Designing a nanobody against a Facklamia single-strand binding protein

How does a protein grip a surface where charged and greasy side chains lie next to each other? It has to cover the hydrophobic groups while finding partners for the polar ones it takes away from water. That is the problem posed by our site, a patch made mostly of beta strands on a single-strand binding protein family protein from Facklamia. Every structure and binding outcome here is computed, and none has been measured.

The target sequence is: MSEKFQYKGQVSYQKIIKASDPTLVLFKLKLIDHPLNPTNLIGKEFTALIARKALTFMFEVIIGDYILIYGHFNAKNQFITEKYLIEKRMPRSYEKIIKQLPPHKNL

The starting nanobody is: EVQLVESGGGLVQPGGSLRLSCTASGMISNIFRMGWYRQAPGNQRELAATITKGGDTYYADSVKGRFTISRDKNTVYLQMNSLKPEDTAVYYCHLIDDTGGSKLARYWGQGTQVTVSS

Modelled complex:
Amino acid sequence: MSEKFQYKGQVSYQKIIKASDPTLVLFKLKLIDHPLNPTNLIGKEFTALIARKALTFMFEVIIGDYILIYGHFNAKNQFITEKYLIEKRMPRSYEKIIKQLPPHKNL
Amino acid sequence: EVQLVESGGGLVQPGGSLRLSCTASGMISNIFRMGWYRQAPGNQRELAATITKGGDTYYADSVKGRFTISRDKNTVYLQMNSLKPEDTAVYYCHLIDDTGGSKLARYWGQGTQVTVSS
């Protein structure tokens, strides 16, 4: 069993880096001042991956949202997100949501 | 839905003790985390204490050594000792439920007032 970690931060970046088999999203958090975060990482950018339901994550989470993430580090020292919680949502605009989804042409 | 019902708040003198409780009911799938946040007048809501499904505990620095969080099934407790005027706040029960997907669900109680004053 791998050791589990959790972090809280504001989303600063997200991108689909693998389109299928499985879809893989890379995202970044600016870690906030919170007891669950290591003191030496507060204010710094933390990079994480999510594969399970990655398109759902891209749809539901936008840059500026505050989220909790829970997961583990893989053998390459990359953080793999297993669970997430949106703690504070930035105002949604239809334009921001559409830009985070893959382009839809000729549905 | 999930309902959280807090109790145990009140008025106490400095150095006194209170025990808060919060019972979760409704359509709970799998409790991921329970805890207590507090909000003093004019301040943002802040973590006081939290406990995971596995029993790991986390405390704000301001309450370490004075507060003890514990859980029995769907009920979470906060034992508050050596209370100070700066502990005066509304205390909110907090539950995070794991519904089986990657996204967790968060619920708040209505809050219970704790006032520490001579």

Numbering runs sequentially along each chain, without an antibody scheme. At the outset, the binder's CDR3 loop lies along the target strand from K83 to E87, while CDR1 reaches target Q6 and Y70. CDR2 and the framework meet the target loop from H34 to L36. We compare each mutant with the incumbent, the best design so far.

We begin with D98N/G101H/S102E, which is predicted to be harmful. In the incumbent's CDR3, D98 forms a salt bridge with target K83, the G101 backbone hydrogen-bonds to that lysine, and S102 pairs backbones with target Y84. The mutant has no reliable pose. Neutralizing D98 may contribute, but we cannot separate the three substitutions.

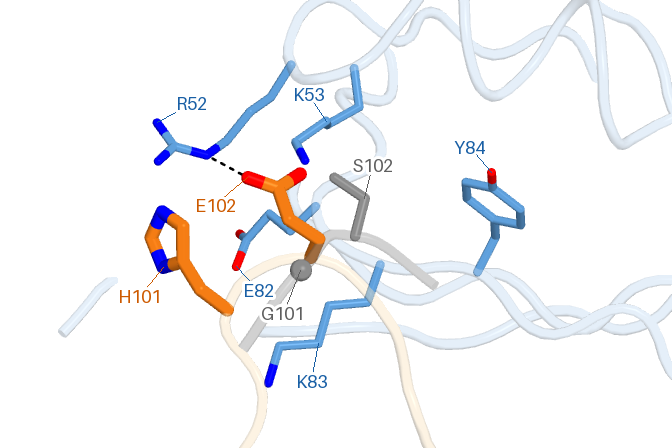
Binder S102E and G101H near target R52, K83 and Y84, with old side chains gray, new ones orange and target residues blue. Throughout, dashed lines are the polar contacts of just the one model drawn; the discussion ignores those that don't recur across predictions.

G101S alone underperforms in silico. Serine could in principle keep glycine's backbone bond to target K83, but the mutant's placement is uncertain, so contacts offer no explanation.

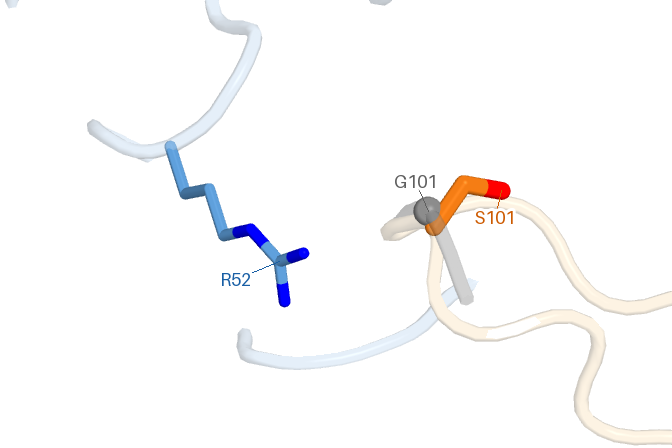
Binder G101S beside target R52.

G54D/K103R/R106Q is a far better predicted binder and becomes the incumbent. R103 keeps the lysine's salt bridge to target E60 and its packing against E60 and Y84, and also reaches I86. Q106 gives up the salt bridge and packing with target E87, yet still bonds to its backbone and rests on L85. Position 54, in CDR2, makes no lasting contact before or after. Arginine's broad guanidinium group may suit this mixed patch, though the credit belongs to the set.

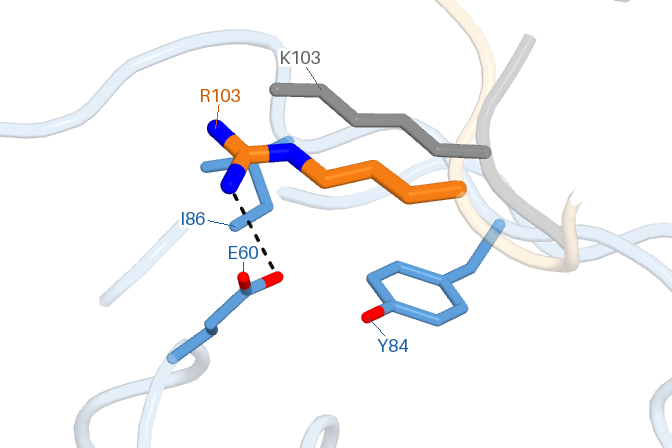
Binder K103R with target E60, Y84 and I86.

Y58I/R103Y is predicted to be very damaging. It replaces the CDR2 ring lying against target L36 and removes the positive charge paired with target E60. Either loss could matter, and no dependable pose emerges to tell us more.

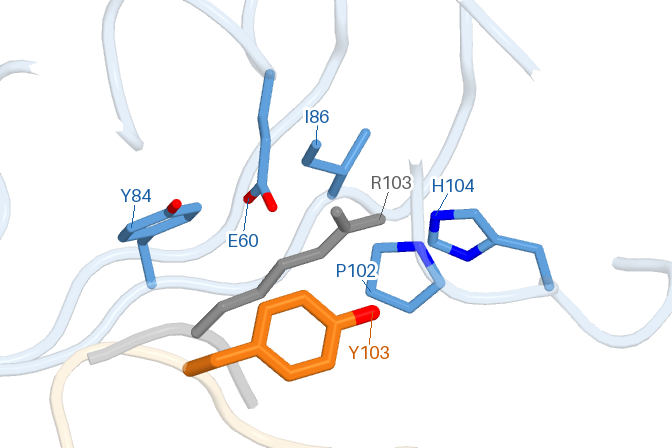
Binder R103Y with target E60, Y84 and I86.

D98V/G101R underperforms badly in silico. Both original residues engage target K83. The new geometry is uncertain, but valine cannot form a salt bridge, and arginine plausibly brings unwelcome positive charge toward that lysine.

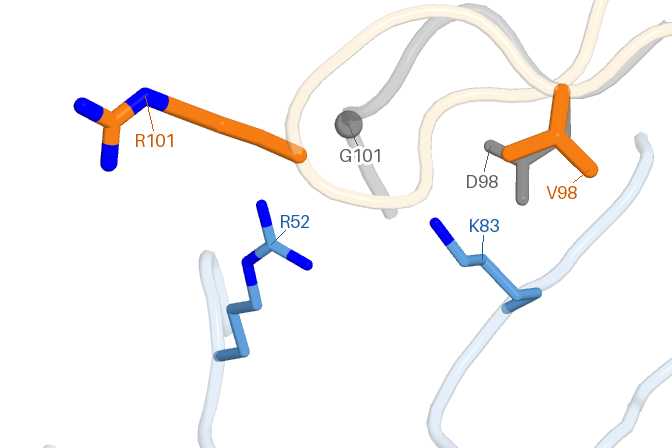
Binder G101R and D98V, laid onto the earlier design's pose, near target R52 and K83.

R33T/I96N is a poorer predicted binder. In CDR1, R33 hydrogen-bonds to target Q6 while sitting near the like charge of K8; threonine makes no steady contact. I96 packs against target L85, which the polar asparagine only grazes. Elsewhere, binder F32 gains contact with target K83, but R103 loses its packing on target E60 and Q106 its bond to the E87 backbone. The cost may be spread across the interface.

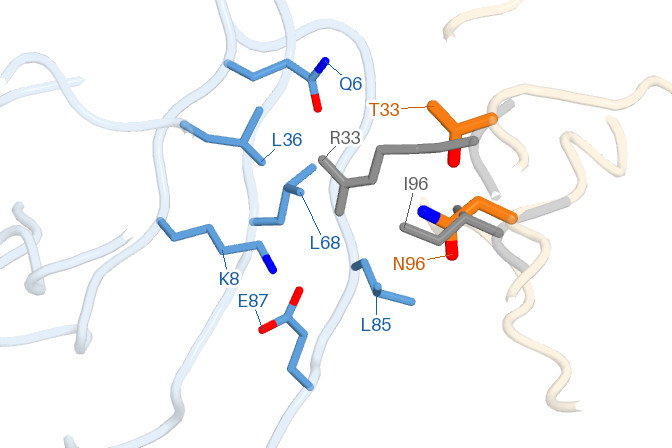
Binder R33T and I96N with target Q6, K8 and L85.

G101S/A105N outperforms the incumbent in silico, and both substitutions carry forward. S101 keeps the backbone bond to target K83, and residue 105 only brushes target L85 in either form, so these contacts do not explain the gain. Recall that G101S alone underperforms in the starting design. The difference may come from N105 or from the substitutions adopted in between.

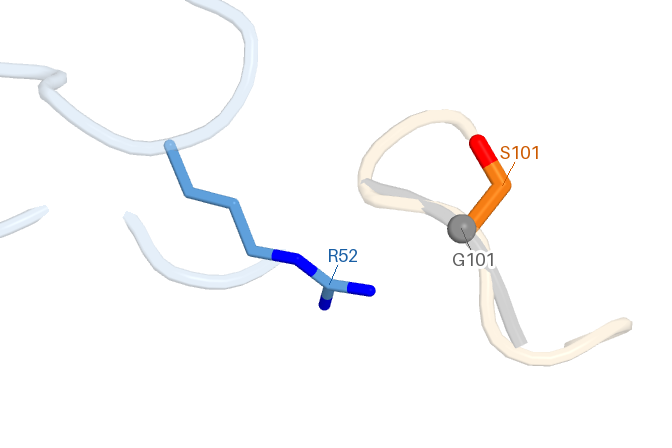
Binder G101S next to target R52.

Y59R/D98I/S102I is predicted to be strongly harmful. Y59 has no stable target contact, whereas D98 pairs with target K83 and S102 lies against Y84. The mutant cannot be placed with confidence; losing the charge pair or crowding the paired backbones with a branched side chain could be responsible.

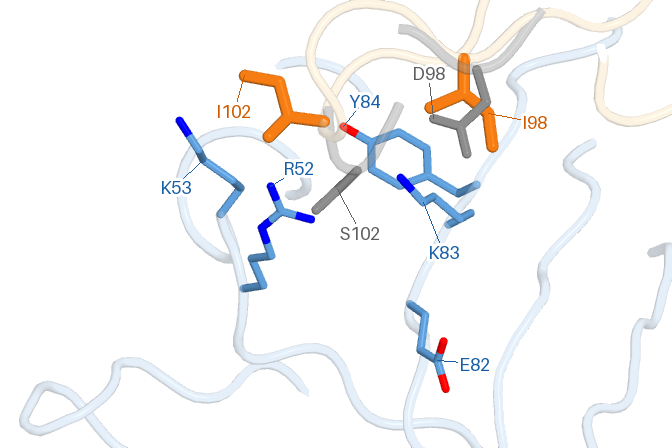
Binder S102I and D98I, overlaid on the earlier design's pose, near target R52, K83 and Y84.

With F32I/S101Y/N105H we get a much poorer predicted binder and no trustworthy pose. It removes the aromatic ring that meets target Y70, and adds rings at the positions bonding to target K83 and skimming L85. Lost packing and added bulk are both candidate causes.

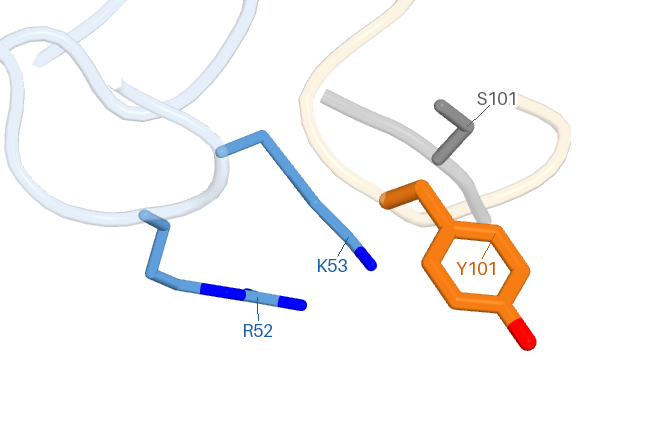
Binder S101Y beside target R52 and K53.

T50V, in CDR2, is predicted to be harmful. Threonine packs against target L36, while valine holds no steady contact. Since the two are nearly the same size, the hydroxyl may help position this part of the binder.

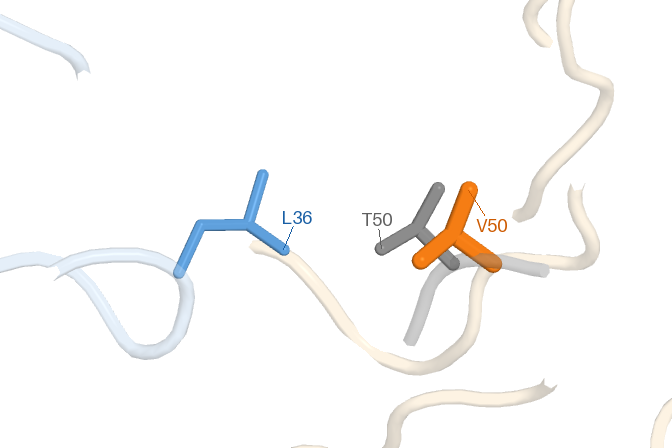
Binder T50V beside target L36.

S102F underperforms in silico. Phenylalanine preserves serine's backbone pairing and packing with target Y84, and adds contacts with target I50, R52, K53 and E82. However, binder G100 loses its backbone bond to R52. The ring may disturb the loop or shield charged groups from water, so touching more of the target need not help.

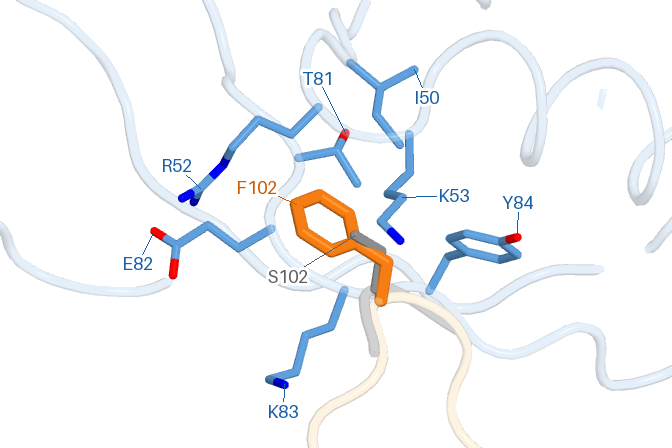
Binder S102F among target I50, R52, K53, E82 and Y84.

S102T/L104I is predicted to be severely damaging. Both original residues pair backbones with target Y84, and L104 packs along K83, Y84 and L85. The substitutions look conservative, yet the mutant finds no convincing pose. Each adds a branch next to the backbone, which may interfere with that close pairing.

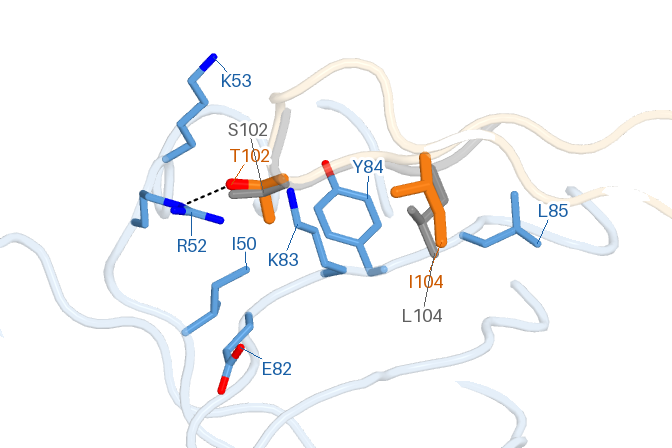
Binder S102T and L104I with target K83, Y84 and L85.

R33Y/S101P/S102Y is a far poorer predicted binder. The original residues hydrogen-bond to target Q6, K83 and Y84, respectively, and the new contacts are unresolved. Proline may constrain CDR3, and tyrosine at 102 may share phenylalanine's difficulty.

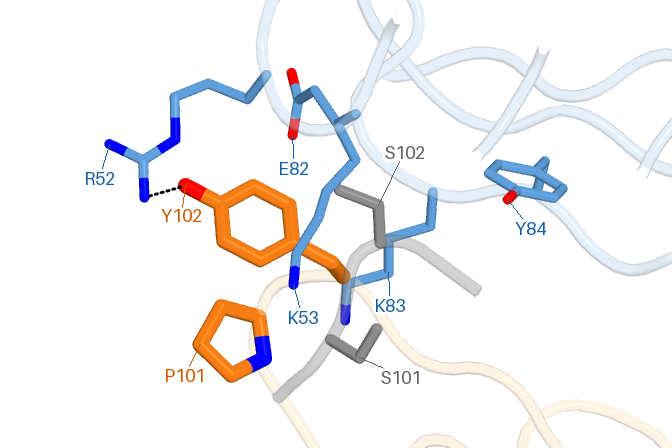
Binder S102Y and S101P near target R52, K83 and Y84.

R33Y/D98K/S102N underperforms by a wide margin in silico. It alters the partners of target Q6 and Y84, and reverses the charge facing K83. Repulsion between lysines is a reasonable suspect, though the pose is unreliable and that substitution is not isolated.

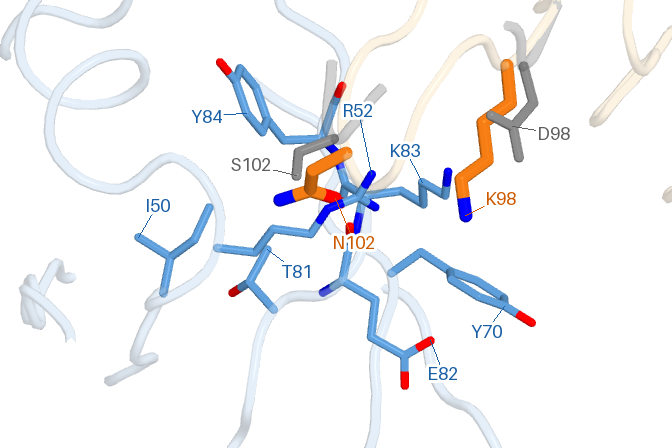
Binder S102N and D98K, laid onto the earlier design's pose, near target Y70, K83 and Y84.

R33E is predicted to be advantageous and joins the incumbent. Glutamate keeps the hydrogen bond to target Q6 and gives up arginine's packing on L36, while binder K53 gains a hydrogen bond to target Y70. With target K8 nearby, a negative charge probably fits better than a positive one, although no salt bridge appears.

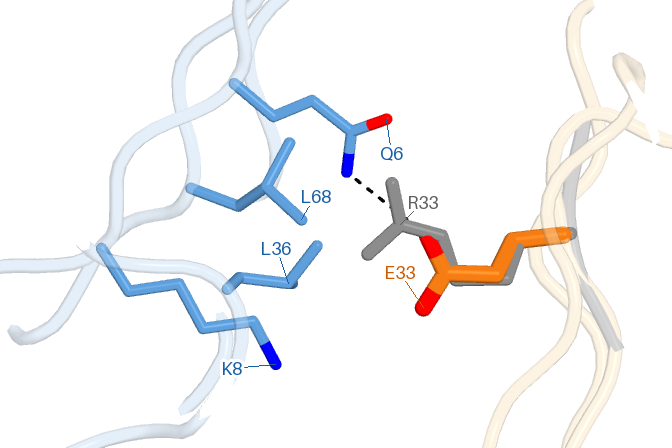
Binder R33E with target Q6, K8 and L36.

T52E/G100Y is predicted to be very harmful. E52 turns a glancing contact with target Q6 into a hydrogen bond. But Y100 loses glycine's backbone bond to target R52 and scarcely reaches R52 or K83, and binder K53 lets go of target Y70. Those losses may outweigh the new bond.

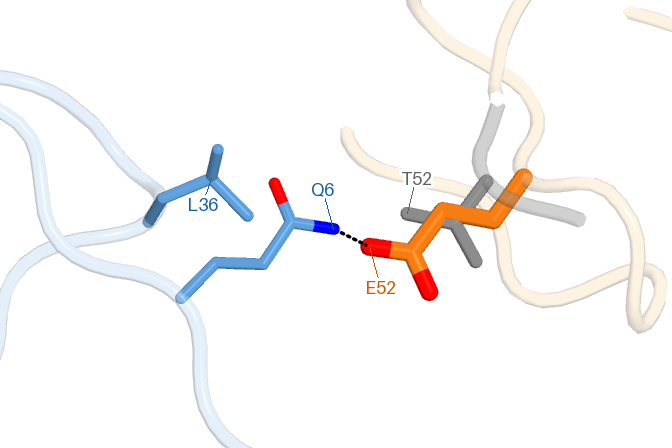
Binder T52E near target Q6 and L36.

The best design overall therefore carries R33E/G54D/G101S/K103R/A105N/R106Q, and it is a far better predicted binder than the start, with a confidently modelled interface.

Its sequence is: EVQLVESGGGLVQPGGSLRLSCTASGMISNIFEMGWYRQAPGNQRELAATITKDGDTYYADSVKGRFTISRDKNTVYLQMNSLKPEDTAVYYCHLIDDTGSSRLNQYWGQGTQVTVSS

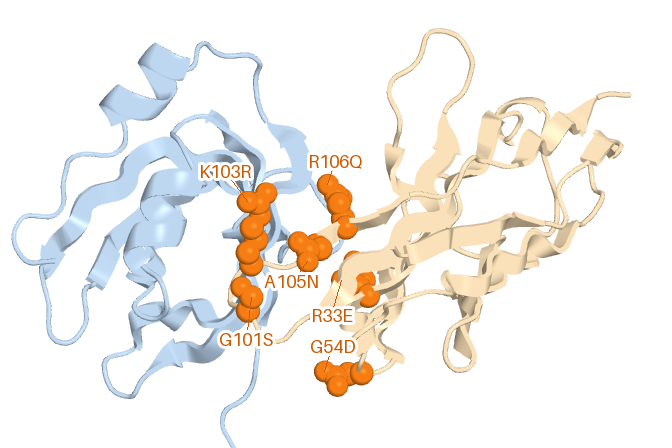
The whole final complex, with the target pale blue, the binder pale orange and side chains that differ from the start as orange spheres.

So what does this target want? The predictions favor a CDR3 that pairs backbones with target Y84, using a small serine at 102 and leucine at 104. Around that pairing they favor complementary charges, with binder D98 facing target K83 and R103 facing E60, while I96 and Q106 cover target L85. Outside CDR3, they favor glutamate at 33 bonding to target Q6, binder F32 and K53 against target Y70, and L47 and Y58 on the target's H34 to L36 loop, with threonine retained at 50.

Single substitutions support the choices at 33, 50 and 102; the rest we infer from contacts and grouped changes, and serine at 101 depends on context. The predictions disfavor designs that remove either charge pair, put bulky side chains at 100 to 102, or add branching beside the paired backbones.